Researcher: The surface in question is a stretch of two helices and their connecting loop on a DUF2508 domain-containing protein from Paenibacillus sp. IHBB 10380. The binder is an 88-residue minibinder.

Target sequence: MKKTWNSWFKKELEEERAEKRSLYTEVLRARARWEEAVMYFEEASGVEEIDYAIHMLEAAEIKYQMYLKQAKKIGLDRSQIYDVEESAV

Starting binder: RRRRRRERRLLRRYLKAAQILAEELEEKSEDADDDVEDFIDQSKDVLDKFQEFLDESDDDVDVDKIAEFRRIALKVVRDLVSALKKLA

Structure prediction before any mutation:
């Protein structure tokens, strides 16, 4: 009884932390995709490559903004997001 | 501050891509009609204005203005791609 009740609370807390970690990871991944698209633009030398890079960039930007909006909703700290960004550089 | 740097980097890359495309379109359309030549000239004028803006702006520039120019530059890139695809 006591073990089951404590297990329920611990599970609920772990699920909340897992959701925040998952969203944080998606923000980082979306930013990385955006940065890759920018770098791909730099190296694109033909019409088809540039066209592809534009589509990559637009899709990545939409996804990045979508996850940033969700992060703001759940109160993720911007310093946590930017701290990882600075480390990745 | 970070948004400003990102927007400037994007604008700079869009301008570079557009310059490449405009030069390729001009080369491949040497017998082009007046409409295509006008389009190339207008595109080059926009790119020159935005490059001058980048060269003259610093950390004080309004980030919303940079973002506006970025969106316009993206449209120029898309239009140049479309024109080049019609020649292929």
């Amino acid at each position: 009884m006591k073990k089951t009740w404590n297990s329920w609370f611990k599970k609920e807390l772990e699920e909340e932390r897992a959701e925040k970690r998952s969203l944080y990871t998606e923000v980082l991944r979306a930013r990385a995709r955006w940065e890759e698209a920018v770098m791909y633009f730099e190296e694109a030398s033909g019409v088809e490559e540039i066209d592809y890079a534009i589509h990559m960039l637009e899709a990545a930007e939409i996804k990045y903004q979508m996850y940033l909006k969700q992060a703001k909703k759940i109160g993720l700290d911007r310093s946590q997001i930017y701290d990882v960004e600075e480390s990745a550089v | 501050r970070r948004r400003r740097r990102r927007e400037r980097r994007l604008l700079r890359r869009y301008l570079k891509a557009a310059q490449i495309l405009a030069e390729e379109l001009e080369e491949k359309s040497e017998d082009a009609d007046d409409d295509v030549e006008d389009f190339i000239d207008q595109s080059k004028d926009v790119l020159d204005k935005f490059q001058e803006f980048l060269d003259e702006s610093d950390d004080d520039v309004d980030v919303d203005k940079i973002a506006e120019f970025r969106r316009i530059a993206l449209k120029v890139v898309r239009d140049l791609v479309s024109a080049l695809k019609k020649l292929a």

Modeller: Every structure and outcome here is computed, judged at a predicted interface rather than measured. The starting design has no reliable placement on the target, so its contacts are unknown.

Researcher: Take p.Lys85Leu, in the binder's third helix. Is this variant predicted to bind more strongly than the start?

Modeller: No, the predictions are about equivalent. The binder still has no settled position, leaving no contacts to interpret. The start remains the current lead.

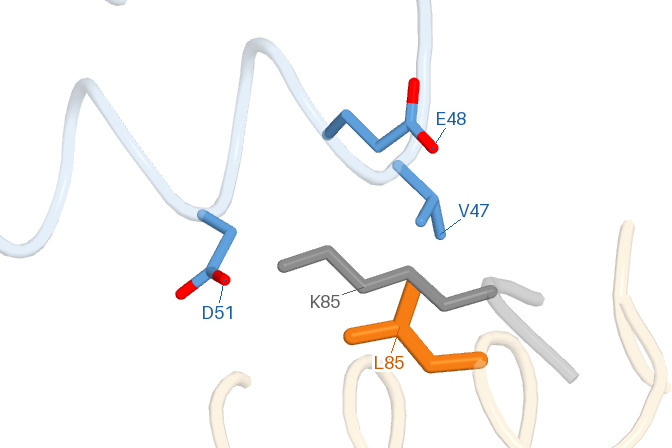
Binder change p.Lys85Leu with target Val47, Glu48 and Asp51, showing the old side chain in gray, the new in orange and target residues in blue. Dashes in these pictures mark polar contacts in a single prediction; only those that persist from model to model count as bonds in the text.

Researcher: Does p.Arg70Asn, removing a charge from the same helix, leave predicted binding unchanged?

Modeller: Yes, essentially unchanged. The placement stays uncertain, and the change is dropped.

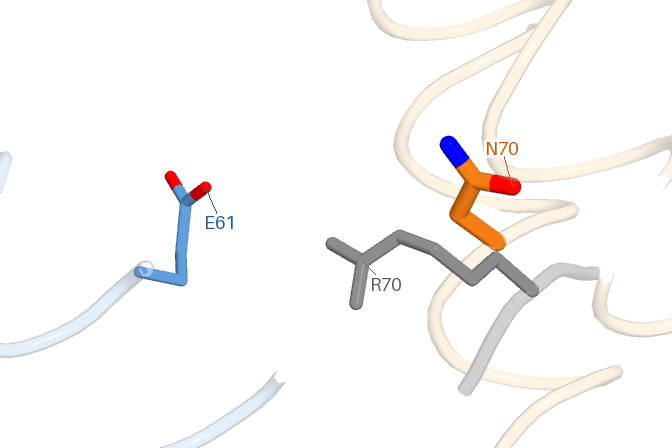
Binder change p.Arg70Asn with target Glu61.

Researcher: In the first helix, does p.Arg6Met weaken the modelled interaction?

Modeller: No, it is predicted to tighten, and this becomes the current lead. The binder now takes a definite position, with Met6 against target Trp34. A flexible, nonpolar methionine probably suits that broad aromatic ring better than a charged arginine does.

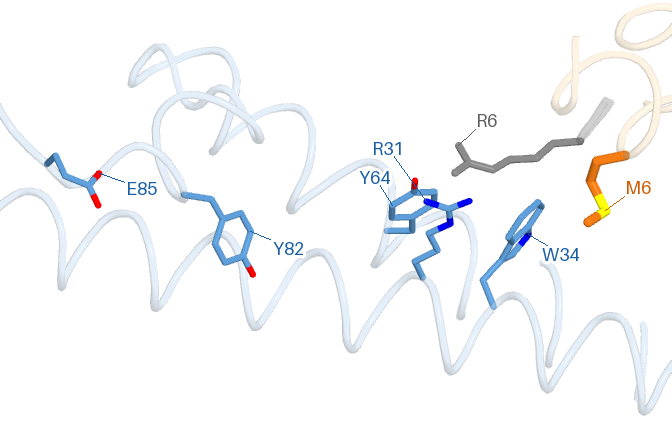
Binder change p.Arg6Met with target Arg31, Trp34 and Tyr64.

Researcher: Along that helix, Arg13 lies against target Phe41 and Glu42 and hydrogen-bonds to the target backbone at Phe41 and Ala44. Binder Ala17 meets target Phe41 and Ile50, while binder Glu24 grazes target Val47. Taking p.Arg13Phe, p.Ala17Ile and p.Glu24Tyr together: gain, loss, or wash?

Modeller: A large predicted loss, so the current lead stays. The binder no longer docks convincingly. Isoleucine may crowd the space alanine occupies, but these changes cannot be judged separately.

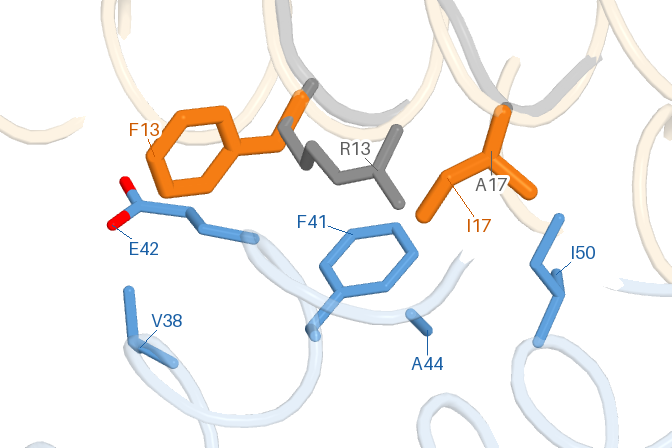
Binder changes p.Arg13Phe and p.Ala17Ile, overlaid on the earlier design's pose, with target Phe41, Glu42 and Ile50.

Researcher: Binder Tyr14 rests on target Phe41 and Leu57, beside those Arg13 and Ala17 contacts. Is a variant with p.Arg13Lys, p.Tyr14Pro and p.Ala17Ser a stronger predicted binder than the current lead?

Modeller: No, about equivalent, and it is not kept. The binder shifts: Lys13 meets target Glu42, Pro14 meets target Phe41, and Ser17 only brushes that ring. Proline usually disturbs a helix, and these sparser contacts don't explain the level result.

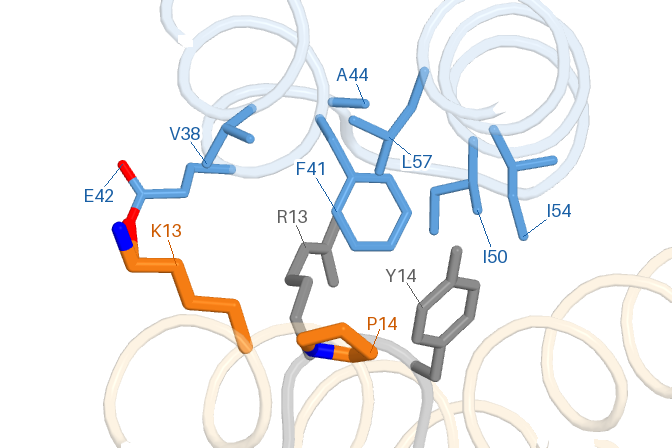
Binder changes p.Arg13Lys and p.Tyr14Pro with target Phe41, Glu42 and Leu57.

Researcher: Alone, p.Arg13Ala trims the side chain that reaches target Phe41, Glu42 and Ala44. Does it leave binding unchanged?

Modeller: No, predicted binding goes up, and the change is kept. Ala13 sits against target Phe41. Elsewhere, binder Arg9 gains contact with target Val38, binder Leu10 with target Leu57, and binder Lys16 hydrogen-bonds to the backbone of target Glu42. The small side chain probably lets the whole helix seat more snugly.

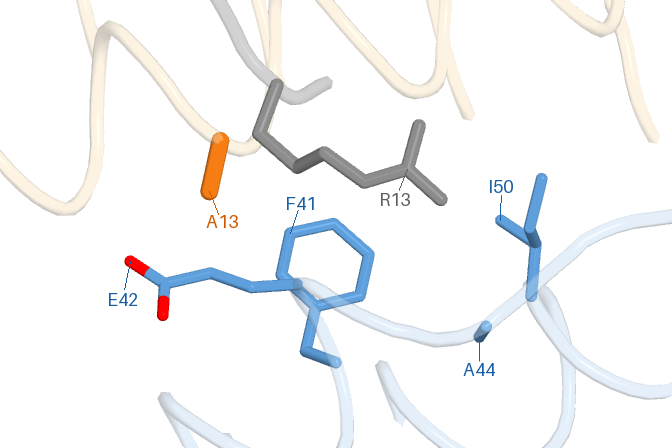
Binder change p.Arg13Ala with target Phe41, Glu42, Ala44 and Ile50.

Researcher: Binder Arg9 now touches target Val38 and forms a salt bridge with target Glu42. Binder Ala17 meets target Phe41 and Ile50, and binder Lys85 pairs with target Asp51. For p.Arg9Asn, p.Ala17Asp and p.Lys85Asp combined, does the interaction weaken?

Modeller: Yes, the prediction is far weaker, with no dependable pose, and the variant is discarded. It removes two salt-bridging residues, putting one acid by nonpolar side chains and another by a like charge. Any of these could contribute.

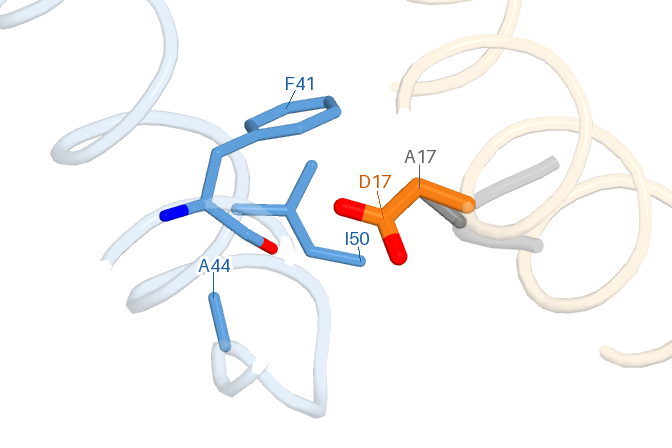
Binder change p.Ala17Asp with target Phe41, Ala44 and Ile50.

Researcher: Quick check on p.Arg9Asn by itself, at that contact with target Val38 and Glu42: gain, loss, or wash?

Modeller: A predicted loss, so Arg9 stays. Asparagine hardly reaches target Glu42, and binder Leu74 leaves target Ile54. Binder Arg2 picks up target Arg31 and a salt bridge to target Glu35, without making up the difference. Position 9 seems to benefit from arginine's length and charge.

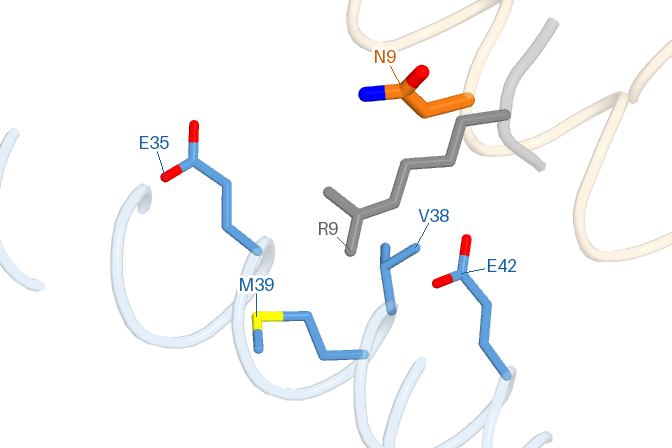
Binder change p.Arg9Asn with target Glu35, Val38, Met39 and Glu42.

Researcher: Binder Arg3, early in the first helix, has no consistent target partner. Is the p.Arg3His variant expected to bind more strongly?

Modeller: No, about equally, and it is set aside. Histidine finds no lasting partner either, which may explain the indifference, although binder Met6 adds contact with target Val38.

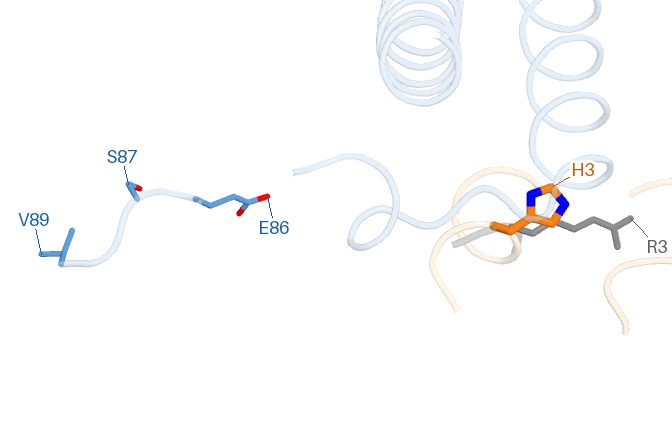
Binder change p.Arg3His with target Glu86, Ser87 and Val89.

Researcher: In the third helix, Leu84 leans on target Val47. Does p.Leu84Tyr leave computed binding unchanged?

Modeller: Yes, much the same, so leucine stays. Tyrosine also meets target Val47, which gains binder Glu24 as a neighbour but loses binder Val81. The bigger ring appears merely to redistribute contacts.

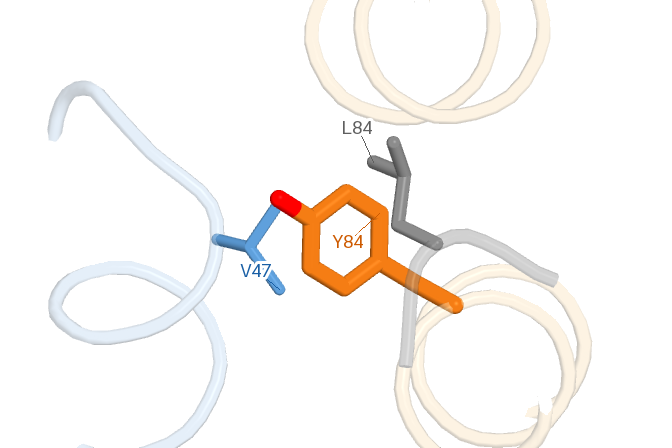
Binder change p.Leu84Tyr with target Val47.

Researcher: Leu21, in the first helix, nestles against target Val47 and Ile50. Does p.Leu21Lys weaken the interaction?

Modeller: Yes, predicted binding falls sharply, and the current lead stands. No trustworthy pose remains. The likely cause is the cost of taking lysine's charge out of water beside two nonpolar side chains that cannot compensate for it.

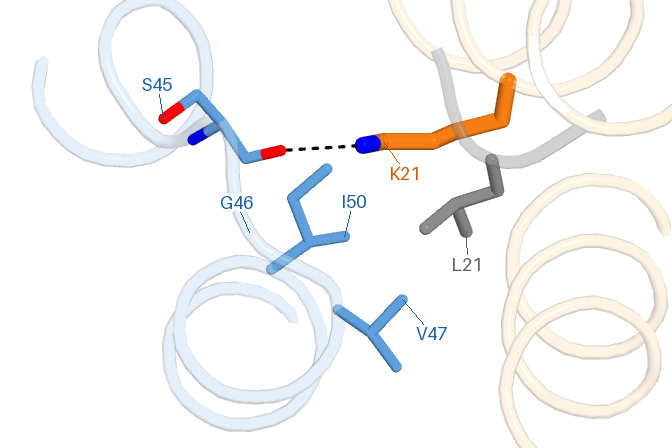
Binder change p.Leu21Lys with target Ser45, Gly46, Val47 and Ile50.

Researcher: Binder Arg2 sits near another positive charge, target Arg31. Is p.Arg2His a gain, a loss, or a wash?

Modeller: A wash in the predictions, and not adopted. Histidine skims target Arg31, while binder Lys16 loses its backbone bond to target Glu42. Any relief from repulsion may be small or offset.

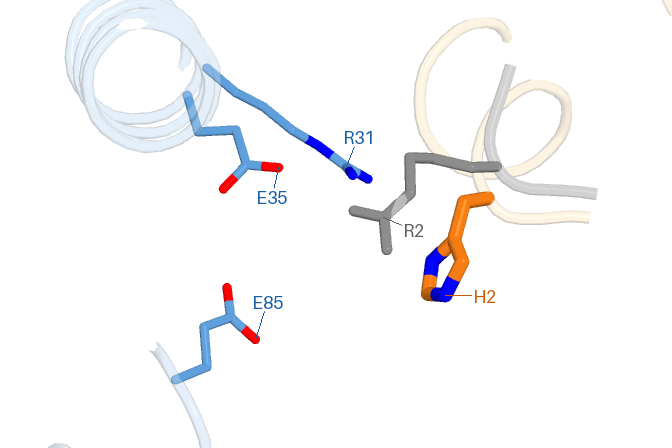
Binder change p.Arg2His with target Arg31, Glu35 and Glu85.

Researcher: Val81, in the third helix, contacts target Val47 and Asp51. Does p.Val81Ile make a stronger binder than the current lead?

Modeller: Yes, it is predicted to be stronger, and it is carried forward. Isoleucine keeps both partners, though binder Arg70 loses a salt bridge with target Glu61. The extra carbon may fill the space better, but the contacts alone don't explain the gain.

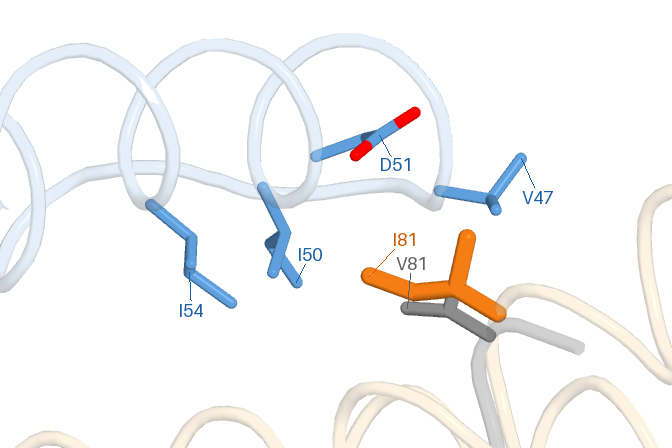
Binder change p.Val81Ile with target Val47, Ile50, Asp51 and Ile54.

Researcher: Binder Asp60, in a loop, has no regular target contact. In the third helix, Leu74 touches target Ile54 and Lys85 pairs with target Asp51. Do p.Asp60Asn, p.Leu74Lys and p.Lys85Tyr together leave binding unchanged?

Modeller: No, modelled binding rises, and all three enter the current lead. Lys74 lies along target Glu58 and forms a salt bridge with it. Tyr85 rests on target Val47 and Asp51, hydrogen-bonding to the latter, which also gains a salt bridge from binder Arg78. Asn60 still has no stable partner. A better match to these acids plausibly helps, but no single change can take the credit.

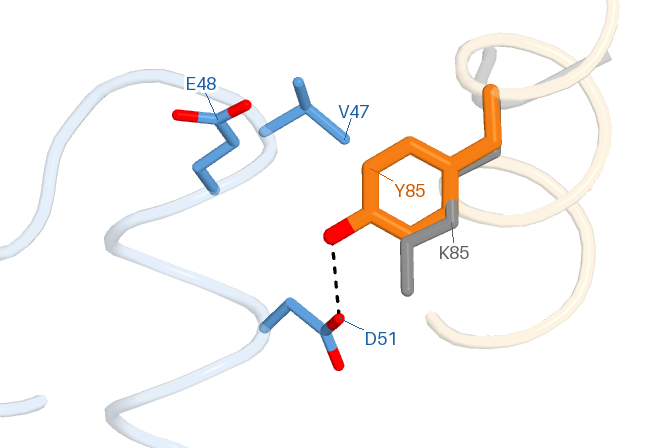
Binder change p.Lys85Tyr with target Val47, Glu48 and Asp51.

Researcher: Val76, also in the third helix, makes no persistent target contact. Does p.Val76Ala weaken the interaction?

Modeller: Yes, it weakens in the prediction, so valine stays. Alanine likewise has no steady partner, but binder Arg78 loses its bridge to target Asp51, while binder Arg2 gains contact with target Glu85. The effect looks indirect: valine may support the binder's own fold.

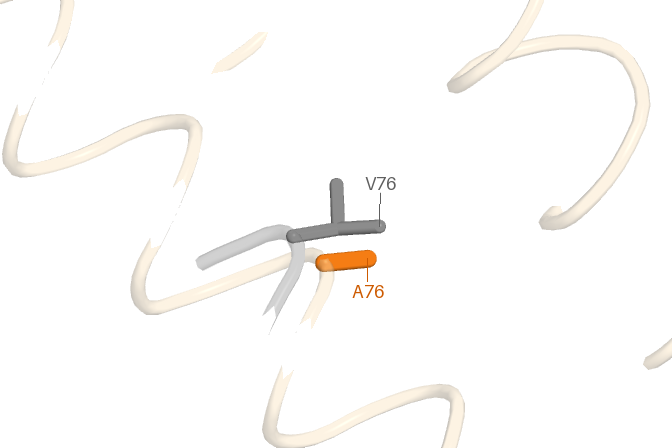
Binder change p.Val76Ala, with no target residue near enough to draw.

Researcher: Back in the first helix, Lys16 hydrogen-bonds to the backbone of target Glu42. For p.Lys16Arg: gain, loss, or wash?

Modeller: A predicted wash, so lysine remains. Arginine bonds to the target backbone at Glu42 and Ala44 and touches target Glu43. Extra hydrogen bonds may bring little when they replace bonds to water.

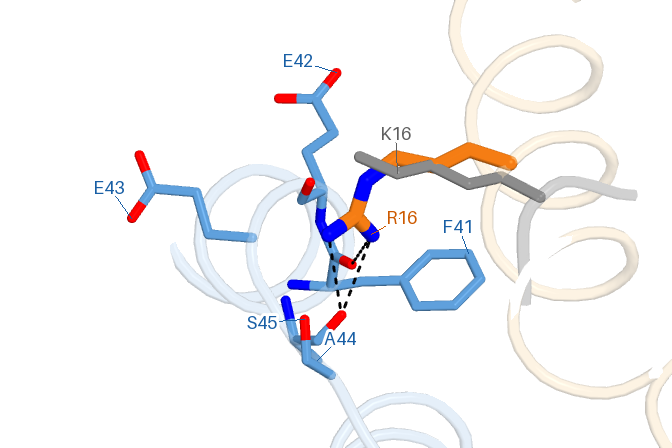
Binder change p.Lys16Arg with target Glu42, Glu43 and Ala44.

Researcher: Binder Arg9 engages target Val38 and Glu42, binder Ala13 meets target Phe41, and Lys16 holds that backbone bond. Is a variant with p.Arg9Gln, p.Ala13Val and p.Lys16Ala stronger?

Modeller: No, it is computed to be far weaker and is dropped. The binder moves, putting Gln9 on target Trp34, Val13 on target Leu57 and Ala16 on target Phe41. Binder Leu10, Tyr14 and Ala17 lose target Val38, Phe41 and Ile50, respectively, while binder Met6, Leu10 and Arg78 find target Tyr64, Glu61 and His55. Together, the changes seem to push the first helix into a poorer alignment.

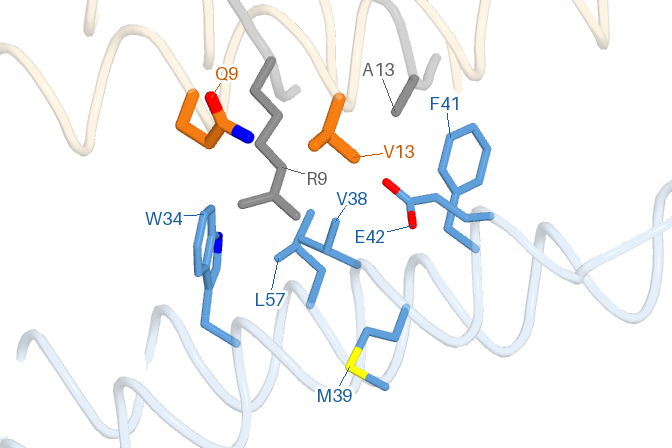
Binder changes p.Arg9Gln and p.Ala13Val with target Trp34, Val38, Phe41, Glu42 and Leu57.

Researcher: Returning to binder Leu84, against target Val47, does p.Leu84Ile leave predicted binding unchanged?

Modeller: Yes, effectively unchanged, and it is not retained. Isoleucine keeps that contact. Binder Glu24 now touches target Val47 and bonds to its backbone, but binder Arg78 loses its bridge to target Asp51. As with tyrosine, another sizeable hydrophobic side chain seems to serve equally well.

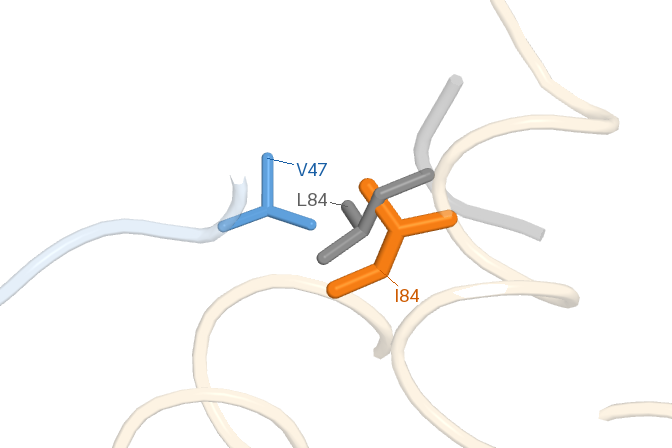
Binder change p.Leu84Ile with target Val47.

Researcher: With p.Lys16Met, the amino group that bonds to the backbone of target Glu42 goes. Does that weaken the interaction?

Modeller: No, the modelled interaction is essentially unaffected, and the current lead holds. Methionine only grazes target Glu42. Alongside the arginine result, this suggests that hydrogen bonding here contributes little.

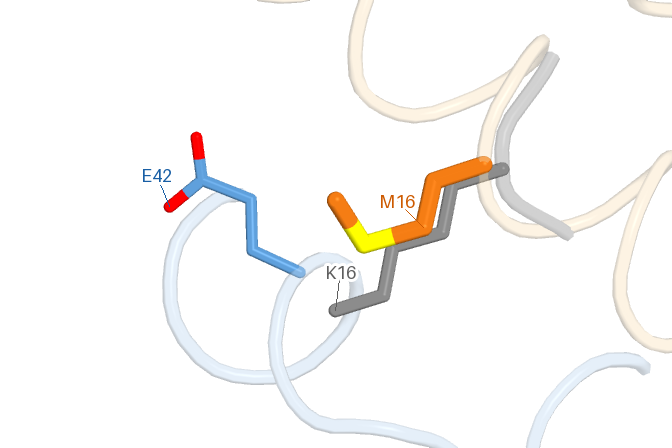
Binder change p.Lys16Met with target Glu42.

Researcher: Which design comes out best overall?

Modeller: The one carrying p.Arg6Met, p.Arg13Ala, p.Asp60Asn, p.Leu74Lys, p.Val81Ile and p.Lys85Tyr. Its interface is confidently predicted and ranks far above the start.

Final binder: RRRRRMERRLLRAYLKAAQILAEELEEKSEDADDDVEDFIDQSKDVLDKFQEFLDESDDNVDVDKIAEFRRIAKKVVRDLISALYKLA

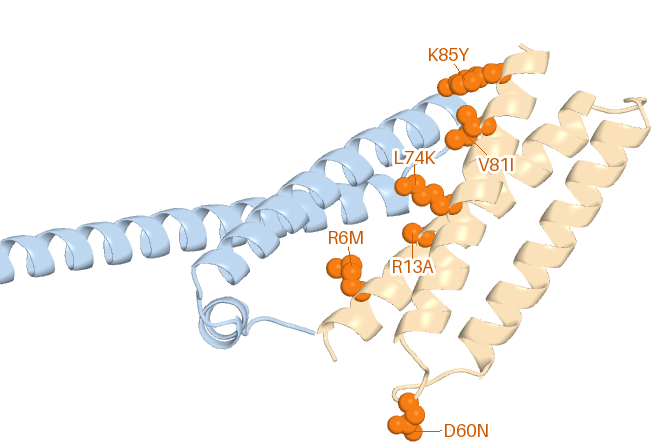
The final complex, with the target pale blue, the binder pale orange and side chains that differ from the start as orange spheres.

Researcher: What does this target want from a binder?

Modeller: The predictions favor two helices covering its nonpolar patch, with positive side chains reaching the neighbouring acids. On the binder's first helix, that means methionine at 6 against target Trp34, arginine at 9 for target Val38 and Glu42, a small alanine at 13 against target Phe41, and nonpolar leucine at 21 on target Val47 and Ile50. Binder Leu10, Tyr14, Ala17 and Ile20 complete that face, though none is tested alone.

On the third helix, they favor isoleucine at 81 and accept leucine, isoleucine or tyrosine at 84, both beside target Val47, while binder Val77 covers target Ile54. Binder Lys74, Arg78 and Tyr85 supply charges and a hydrogen bond for target Asp51 and Glu58, an arrangement supported only as a group. Binder positions 2, 3 and 16 tolerate the single changes tried.

The predictions argue against lysine at binder position 21, a short neutral residue at 9, and trimming binder Val76. Larger replacements for binder Ala13 and Ala17 also deserve caution, although the combined variants there give mixed results and isolate no cause.